Scientist: The target is a lipoate--protein ligase from Thermoprotei, possibly just one domain of it. Where does our minibinder sit?

Colleague: Along an exposed strand edge, flanked by a helix and loops. Nothing here is assayed; all structures and binding effects are model predictions.

Scientist: Here is the target: MKVVVGEVKAQKGVIRTKIACMNKEWRIEFTGDFMVYPEEIVFQLEEELGGSPMTLDYYILKIQTILSKAELFGCTVDDFVSSFQKAFSEASRVCLEY

And the starting binder: PRYSFYYGDEEDLTEDEKELLEELKKEFKEKNFELEVVKDPETGRVFIYISKIGESENPKEEYEEPYDILLEKLEKVRNQ

Predicted structure:
Amino acid sequence: MKVVVGEVKAQKGVIRTKIACMNKEWRIEFTGDFMVYPEEIVFQLEEELGGSPMTLDYYILKIQTILSKAELFGCTVDDFVSSFQKAFSEASRVCLEY
Amino acid sequence: PRYSFYYGDEEDLTEDEKELLEELKKEFKEKNFELEVVKDPETGRVFIYISKIGESENPKEEYEEPYDILLEKLEKVRNQ
């Protein structure tokens, strides 16, 4: 299993995207000290992004669509997208399925 | 409603962070906020939740100060 991280400093707090890849399976987690409502929205996003690797455009659309339903504190949807793009770039390099 | 503050690595909090959070729980309670630290048994990830005690009319304005306090205090402990 390989793990890569993309990190962005938002206006308030830090957002990290972790991508773990093994056997053509990606798991995506968002970590950091960001505050979001409702409490389950980021977990739902993580569940929707996990699975077989997809295109960058696919992931960006999912992030934008799901987080559009959230209240974000001192951060933006673009911060999450930027964090993910950094991790995705690394995952594309180090995960053999990309 | 409970607002999540994702702390969110599989690593446990340091002893200094745990001590800080216990002090903040008391301070937050005085301001009518509950601060809760939860470890997910499946993932080992740690989450911090902030919730207002009582009814909330404008959460975005009401949660800004407690969130700022939490960020500032945690950053200070981590940089020591």

Each step alters the parent, our best binder so far. Take Tyr6→Arg/Glu64→Asp. In the first strand, Tyr6 pairs backbones with target Asp33 and Phe34 and contacts Phe34 and Val42. Helical Glu64 forms a salt bridge with target Lys12. Does this improve binding, or is it a liability?

Colleague: Neither; it's predicted to be neutral, so the parent stays. Arg6 loses the backbone pairing but rests against target Val42 and Phe43, while Asp64 keeps the bridge.

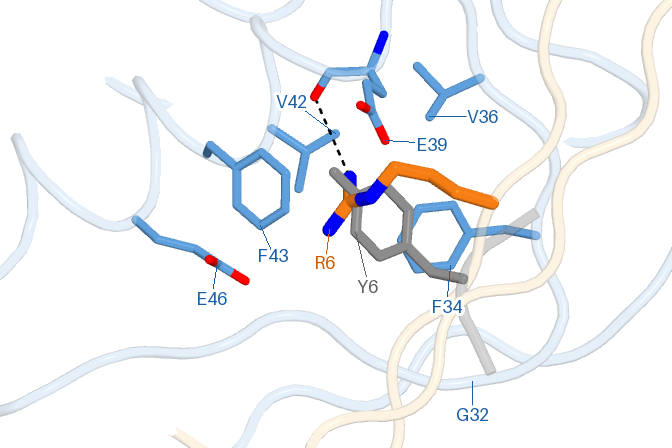
Tyr6→Arg near target Phe34, Val42 and Phe43, with the old side chain gray, the new orange and target residues blue. Only one of the repeated predictions is pictured each time, with dashes for its possible hydrogen bonds; the discussion ignores those that don't recur across predictions.

Scientist: Tyr67, in the second helix, lies against target Lys12, Phe34, Met35 and Phe73 and hydrogen-bonds to the Asp33 and Met35 backbones. Does Tyr67→Gly weaken the interaction?

Colleague: Yes, severely in the prediction, which no longer places the binder reliably. Glycine probably leaves that patch empty and loosens the helix.

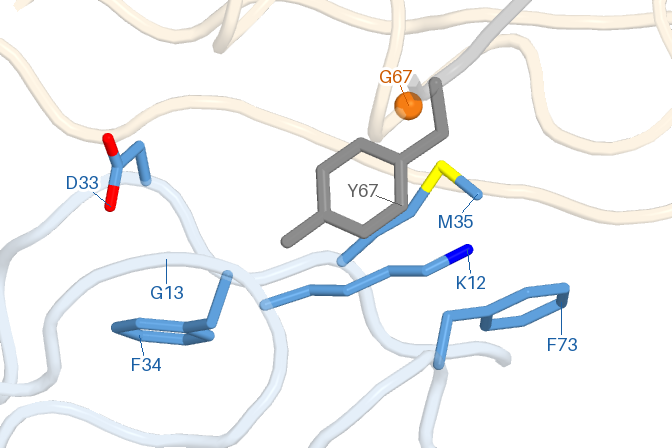
Tyr67→Gly laid onto the parent's pose, near target Phe34, Met35 and Phe73.

Scientist: If Tyr67→Asp, at that same patch, were the only difference from the parent, would binding remain the same?

Colleague: No, predicted binding falls sharply, again without a trustworthy arrangement. A short carboxylate likely suits neither the hydrophobic surface nor neighbouring target Asp33.

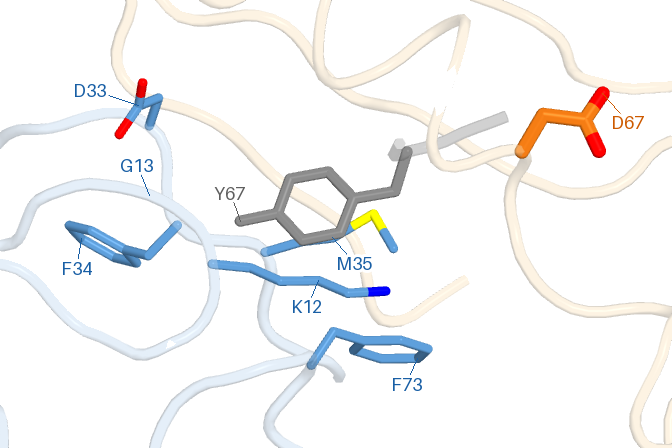
Tyr67→Asp laid onto the parent's pose, near target Asp33, Met35 and Phe73.

Scientist: Is binding impaired by Tyr67→Lys?

Colleague: Yes, in the model, though less drastically. Lys67 reaches target Met35 and Phe73 and bonds to the Lys12 backbone, but tyrosine's hydrogen bonds disappear. Its hydrocarbon stem seems only a partial substitute for the ring.

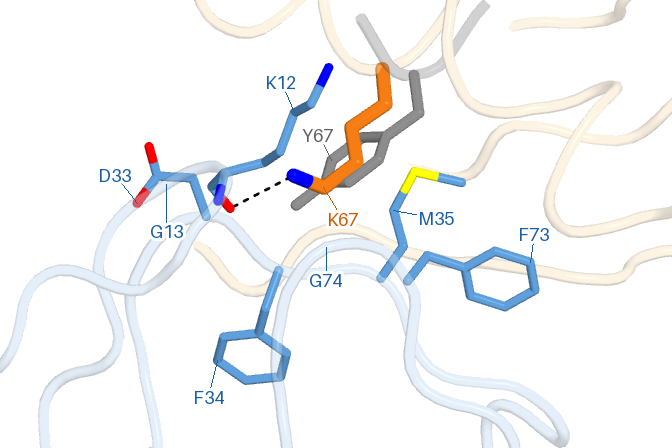
Tyr67→Lys near target Lys12, Met35 and Phe73.

Scientist: Arg2, in the opening loop, forms a salt bridge with target Glu39. Does Arg2→Asn help or hurt?

Colleague: Neither, by prediction. Asn2 only grazes target Tyr37 and Glu39. The bridge may be worth little, as is common for charge pairs exposed to water.

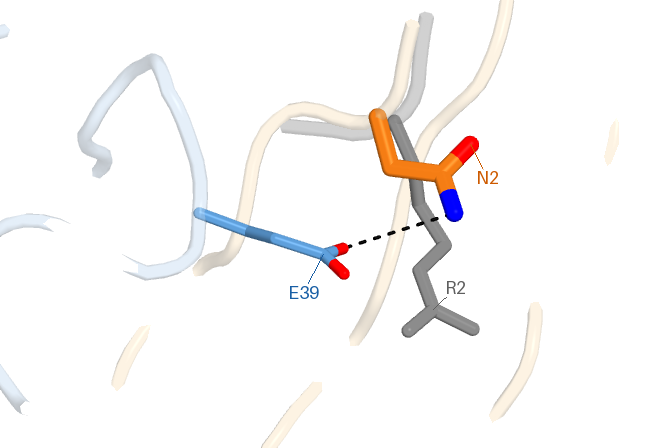
Arg2→Asn beside target Glu39.

Scientist: Does Arg2→Gln/Asp9→Glu weaken the interaction? Besides Arg2's bridge, it involves first-strand Asp9, which pairs with target Lys18.

Colleague: No, the modelled interaction is essentially unaffected. Neither new residue holds a lasting contact. Both bridges appear dispensable, although a new one between binder Arg78 and target Asp33 may compensate.

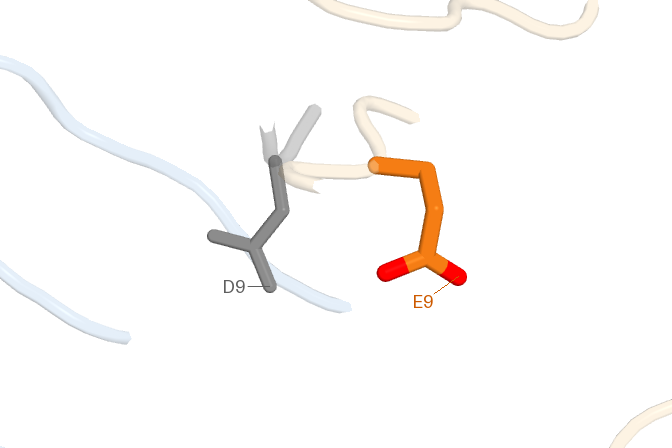
Asp9→Glu with the old binder laid onto the new pose and no target residue close enough to draw.

Scientist: With only Tyr67→His, at the patch around target Met35 and Phe73, would binding hold steady?

Colleague: No, it's expected to decrease. His67 retains only the Met35 contact. Its smaller, more polar ring probably can't both cover the patch and reach the target backbone.

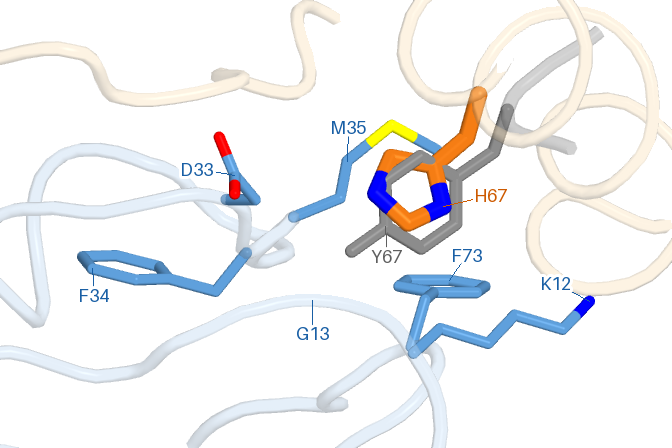
Tyr67→His near target Phe34, Met35 and Phe73.

Scientist: Is binding impaired by Tyr6→Leu, where tyrosine meets target Phe34 and Val42?

Colleague: No, the model preserves it. Leu6 touches both and pairs backbones with target Gly32 and Phe34. An aromatic ring seems unnecessary here.

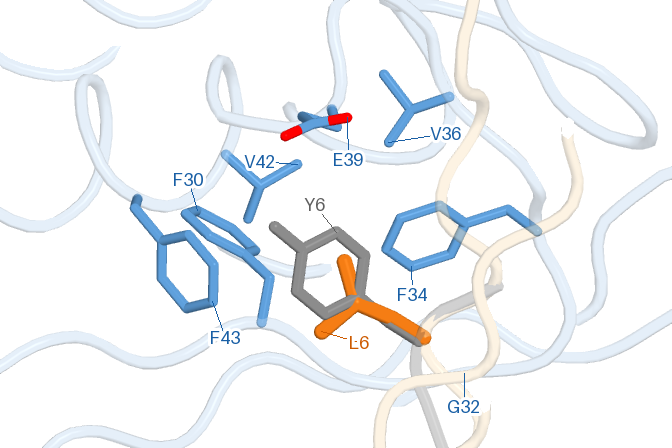
Tyr6→Leu near target Gly32, Phe34 and Val42.

Scientist: Phe5, in the first strand, leans on target Asp33. Is Phe5→Asp an improvement or a liability?

Colleague: A predicted liability. Asp5 puts a negative charge close to that aspartate, so repulsion and the missing ring are both plausible causes.

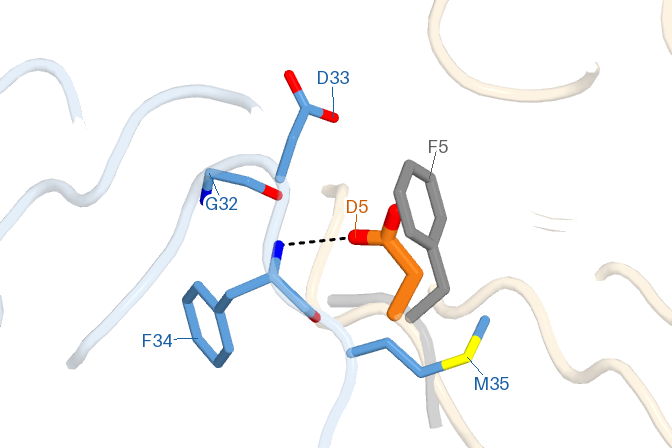
Phe5→Asp beside target Asp33.

Scientist: Leu71, in the second helix, touches target Lys12 and Asp33. Does Leu71→His weaken the interaction?

Colleague: No, the computed interaction is about the same. His71 gives up that packing and hydrogen-bonds to Asp33, apparently an even exchange on this polar surface.

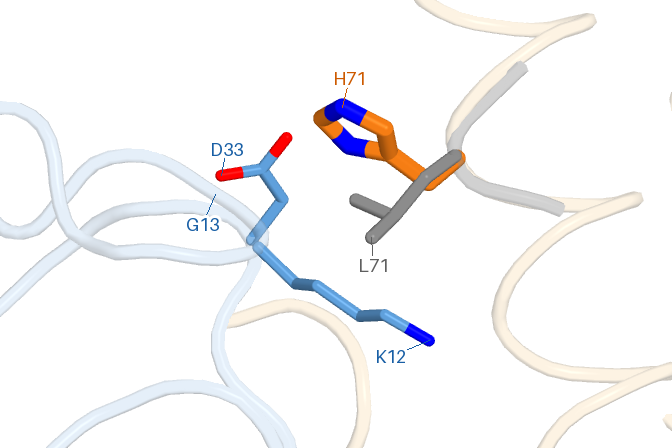
Leu71→His near target Lys12 and Asp33.

Scientist: If Phe5→Tyr were the only change, again beside target Asp33, would binding remain the same?

Colleague: Yes, according to the model. Tyr5 keeps the packing and adds a hydrogen bond to Asp33, which may merely replace one with water. We still have the starting design as parent.

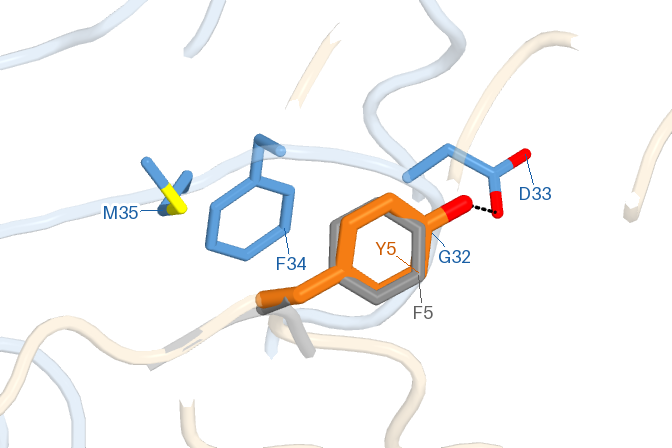
Phe5→Tyr beside target Asp33.

Scientist: Is binding impaired by Tyr6→Pro, where tyrosine pairs with the target strand and touches its Phe34 and Val42?

Colleague: Not at all; predicted binding is enhanced, and this becomes the parent. Pro6 rests on target Phe34 and makes a backbone hydrogen bond with Gly32. Binder Arg2 gains a backbone bond to target Glu39, and binder Phe5 reaches target Phe34. Since arginine and leucine were neutral, proline may help by fixing a backbone shape that fits this edge.

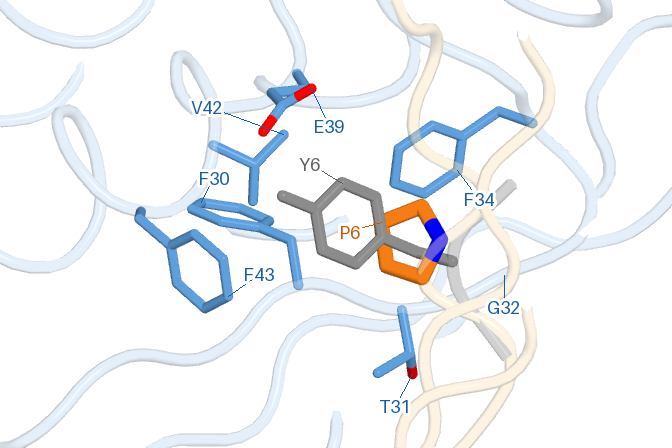
Tyr6→Pro near target Gly32 and Phe34.

Scientist: Phe47, in the third strand, contacts target Phe43. Does Phe47→Trp improve binding, or is it a liability?

Colleague: Neither; it's computed as neutral and isn't kept. Trp47 meets the same residue, so the larger ring apparently finds nothing more to cover.

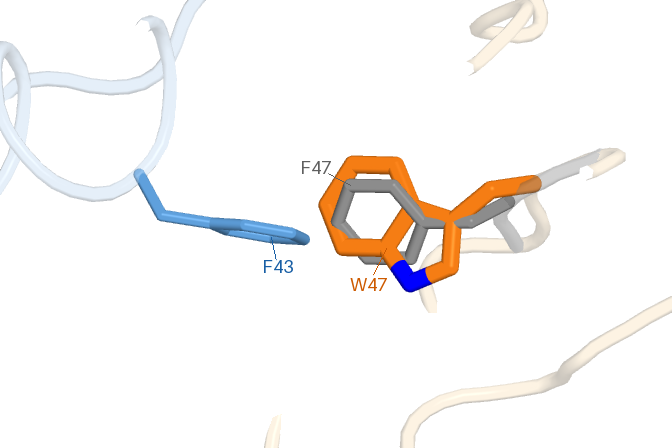
Phe47→Trp beside target Phe43.

Scientist: Ser4, in the first strand, pairs backbones with target Val36 and touches Glu39. Does Ser4→Ile weaken the interaction?

Colleague: No, the predicted interaction tightens, and we carry Ile4 forward. It keeps the pairing and nestles against target Val36, Glu39 and Phe43. A branched hydrophobic side chain favors strands and probably fills space that serine left open.

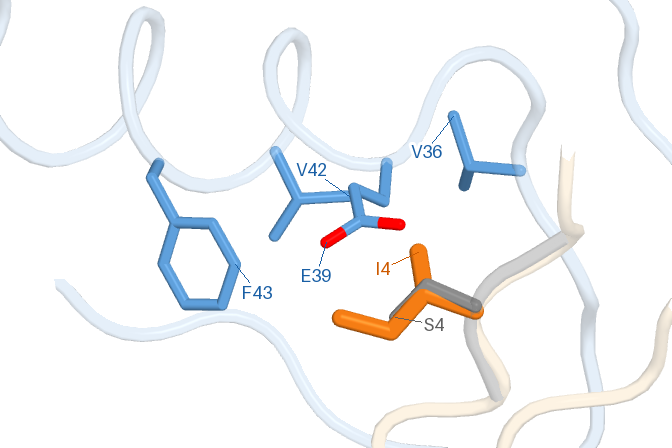
Ser4→Ile among target Val36, Glu39, Val42 and Phe43.

Scientist: Ile50, in the third strand, rests on target Met35. With Ile50→Leu alone, would binding stay the same?

Colleague: No, it's predicted to drop. Leu50 still touches Met35, so the contacts don't explain it. Leucine's weaker preference for strands is one possibility.

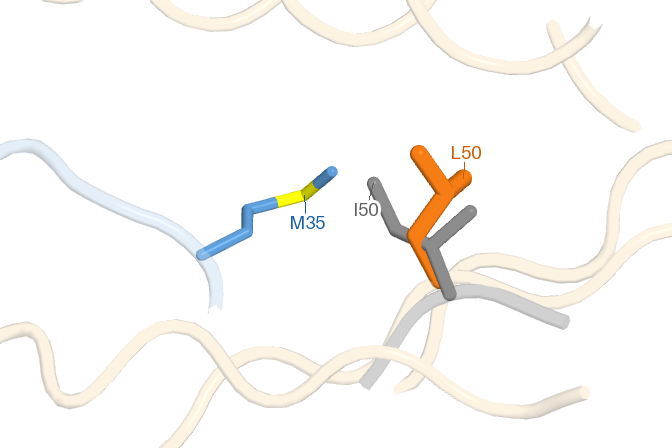
Ile50→Leu beside target Met35.

Scientist: Is binding impaired by Tyr49→His/Arg78→Phe? Third-strand Tyr49 lies against target Glu39, and Arg78, late in the second helix, bridges to target Asp33.

Colleague: Yes, heavily in the model. His49 scarcely reaches Glu39, and Phe78 finds no stable partner. Either loss could matter, and this step can't separate them.

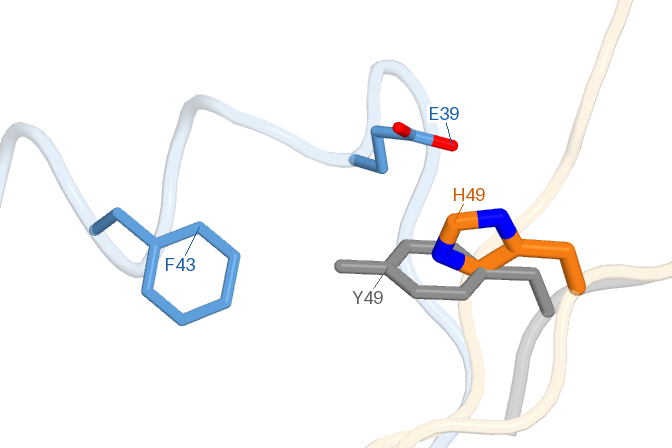
Tyr49→His near target Glu39 and Phe43.

Scientist: Arg45, in the third strand, forms salt bridges with target Glu29 and Glu46 and hydrogen-bonds to the Phe30 backbone. Is Arg45→Pro a gain or a liability?

Colleague: A large predicted liability. Pro45 touches target Glu29 and Thr31 but makes none of those bonds. The acidic patch probably needs its positive partner, and proline may also distort this strand.

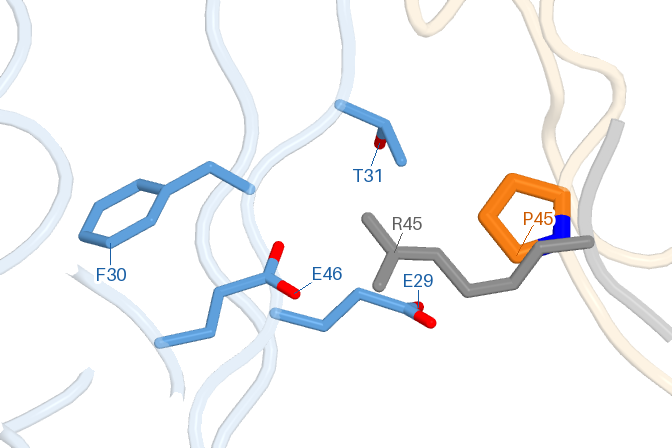
Arg45→Pro near target Glu29, Phe30, Thr31 and Glu46.

Scientist: Does Pro1→Gly/Glu75→Tyr weaken the interaction? Terminal Pro1 sits on target Tyr37, and Glu75, in the second helix, lies near the like charge of target Asp33.

Colleague: No, it tightens in the prediction, and both replacements are kept. Gly1 only brushes the target from Tyr37 to Glu40, and Tyr75 has no persistent contact, while binder Asn58 now meets target Tyr37. Relieved repulsion or a freer terminus might be responsible, but neither replacement can take sole credit.

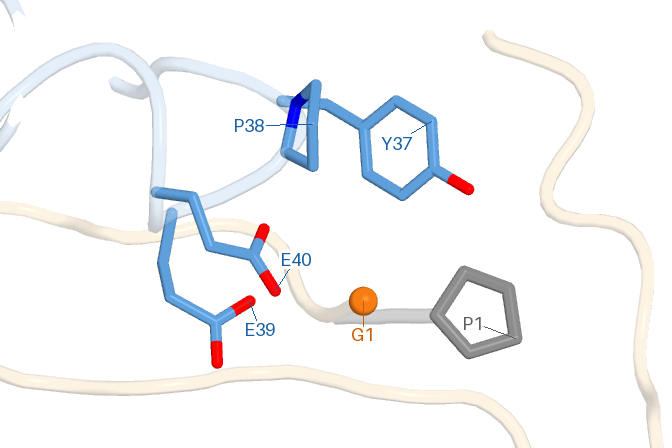
Pro1→Gly near target Tyr37, Pro38, Glu39 and Glu40.

Scientist: Which design comes out best overall?

Colleague: That last one, carrying Pro1→Gly/Ser4→Ile/Tyr6→Pro/Glu75→Tyr. Its interface is confidently modelled, and its predicted binding is far better than the start's.

Its sequence is: GRYIFPYGDEEDLTEDEKELLEELKKEFKEKNFELEVVKDPETGRVFIYISKIGESENPKEEYEEPYDILLEKLYKVRNQ

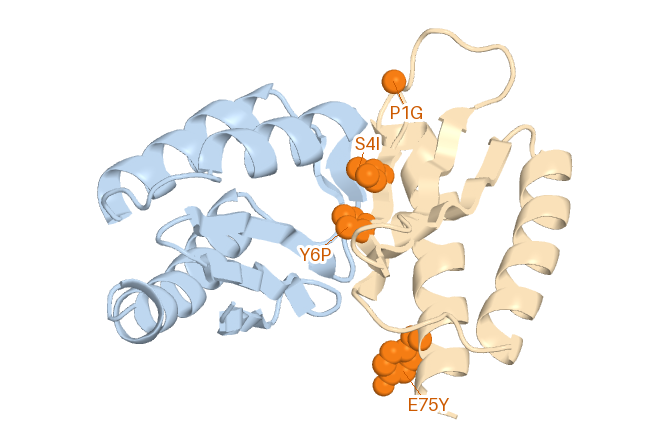
The final complex, with the target pale blue, the binder pale orange and side chains that differ from the start as orange spheres.

Scientist: So what does this target want from a binder?

Colleague: The predictions favor a strand paired with the target edge from Gly32 to Val36. On that binder strand, they favor branched, hydrophobic Ile4 against target Val36 and Phe43, an aromatic ring at position 5, and proline at 6. Binder Tyr67 should cover target Phe34, Met35 and Phe73 while bonding to the backbone, and binder Arg45 should face target Glu29 and Glu46. Isoleucine is preferred to leucine at binder position 50, whereas positions 2, 47 and 71 tolerate the alternatives tried.

They disfavor smaller or charged substitutes for Tyr67, proline at 45, and changing Tyr49 and Arg78 together to histidine and phenylalanine. They also argue against acidic side chains near target Asp33, most clearly at binder position 5 and possibly at 75.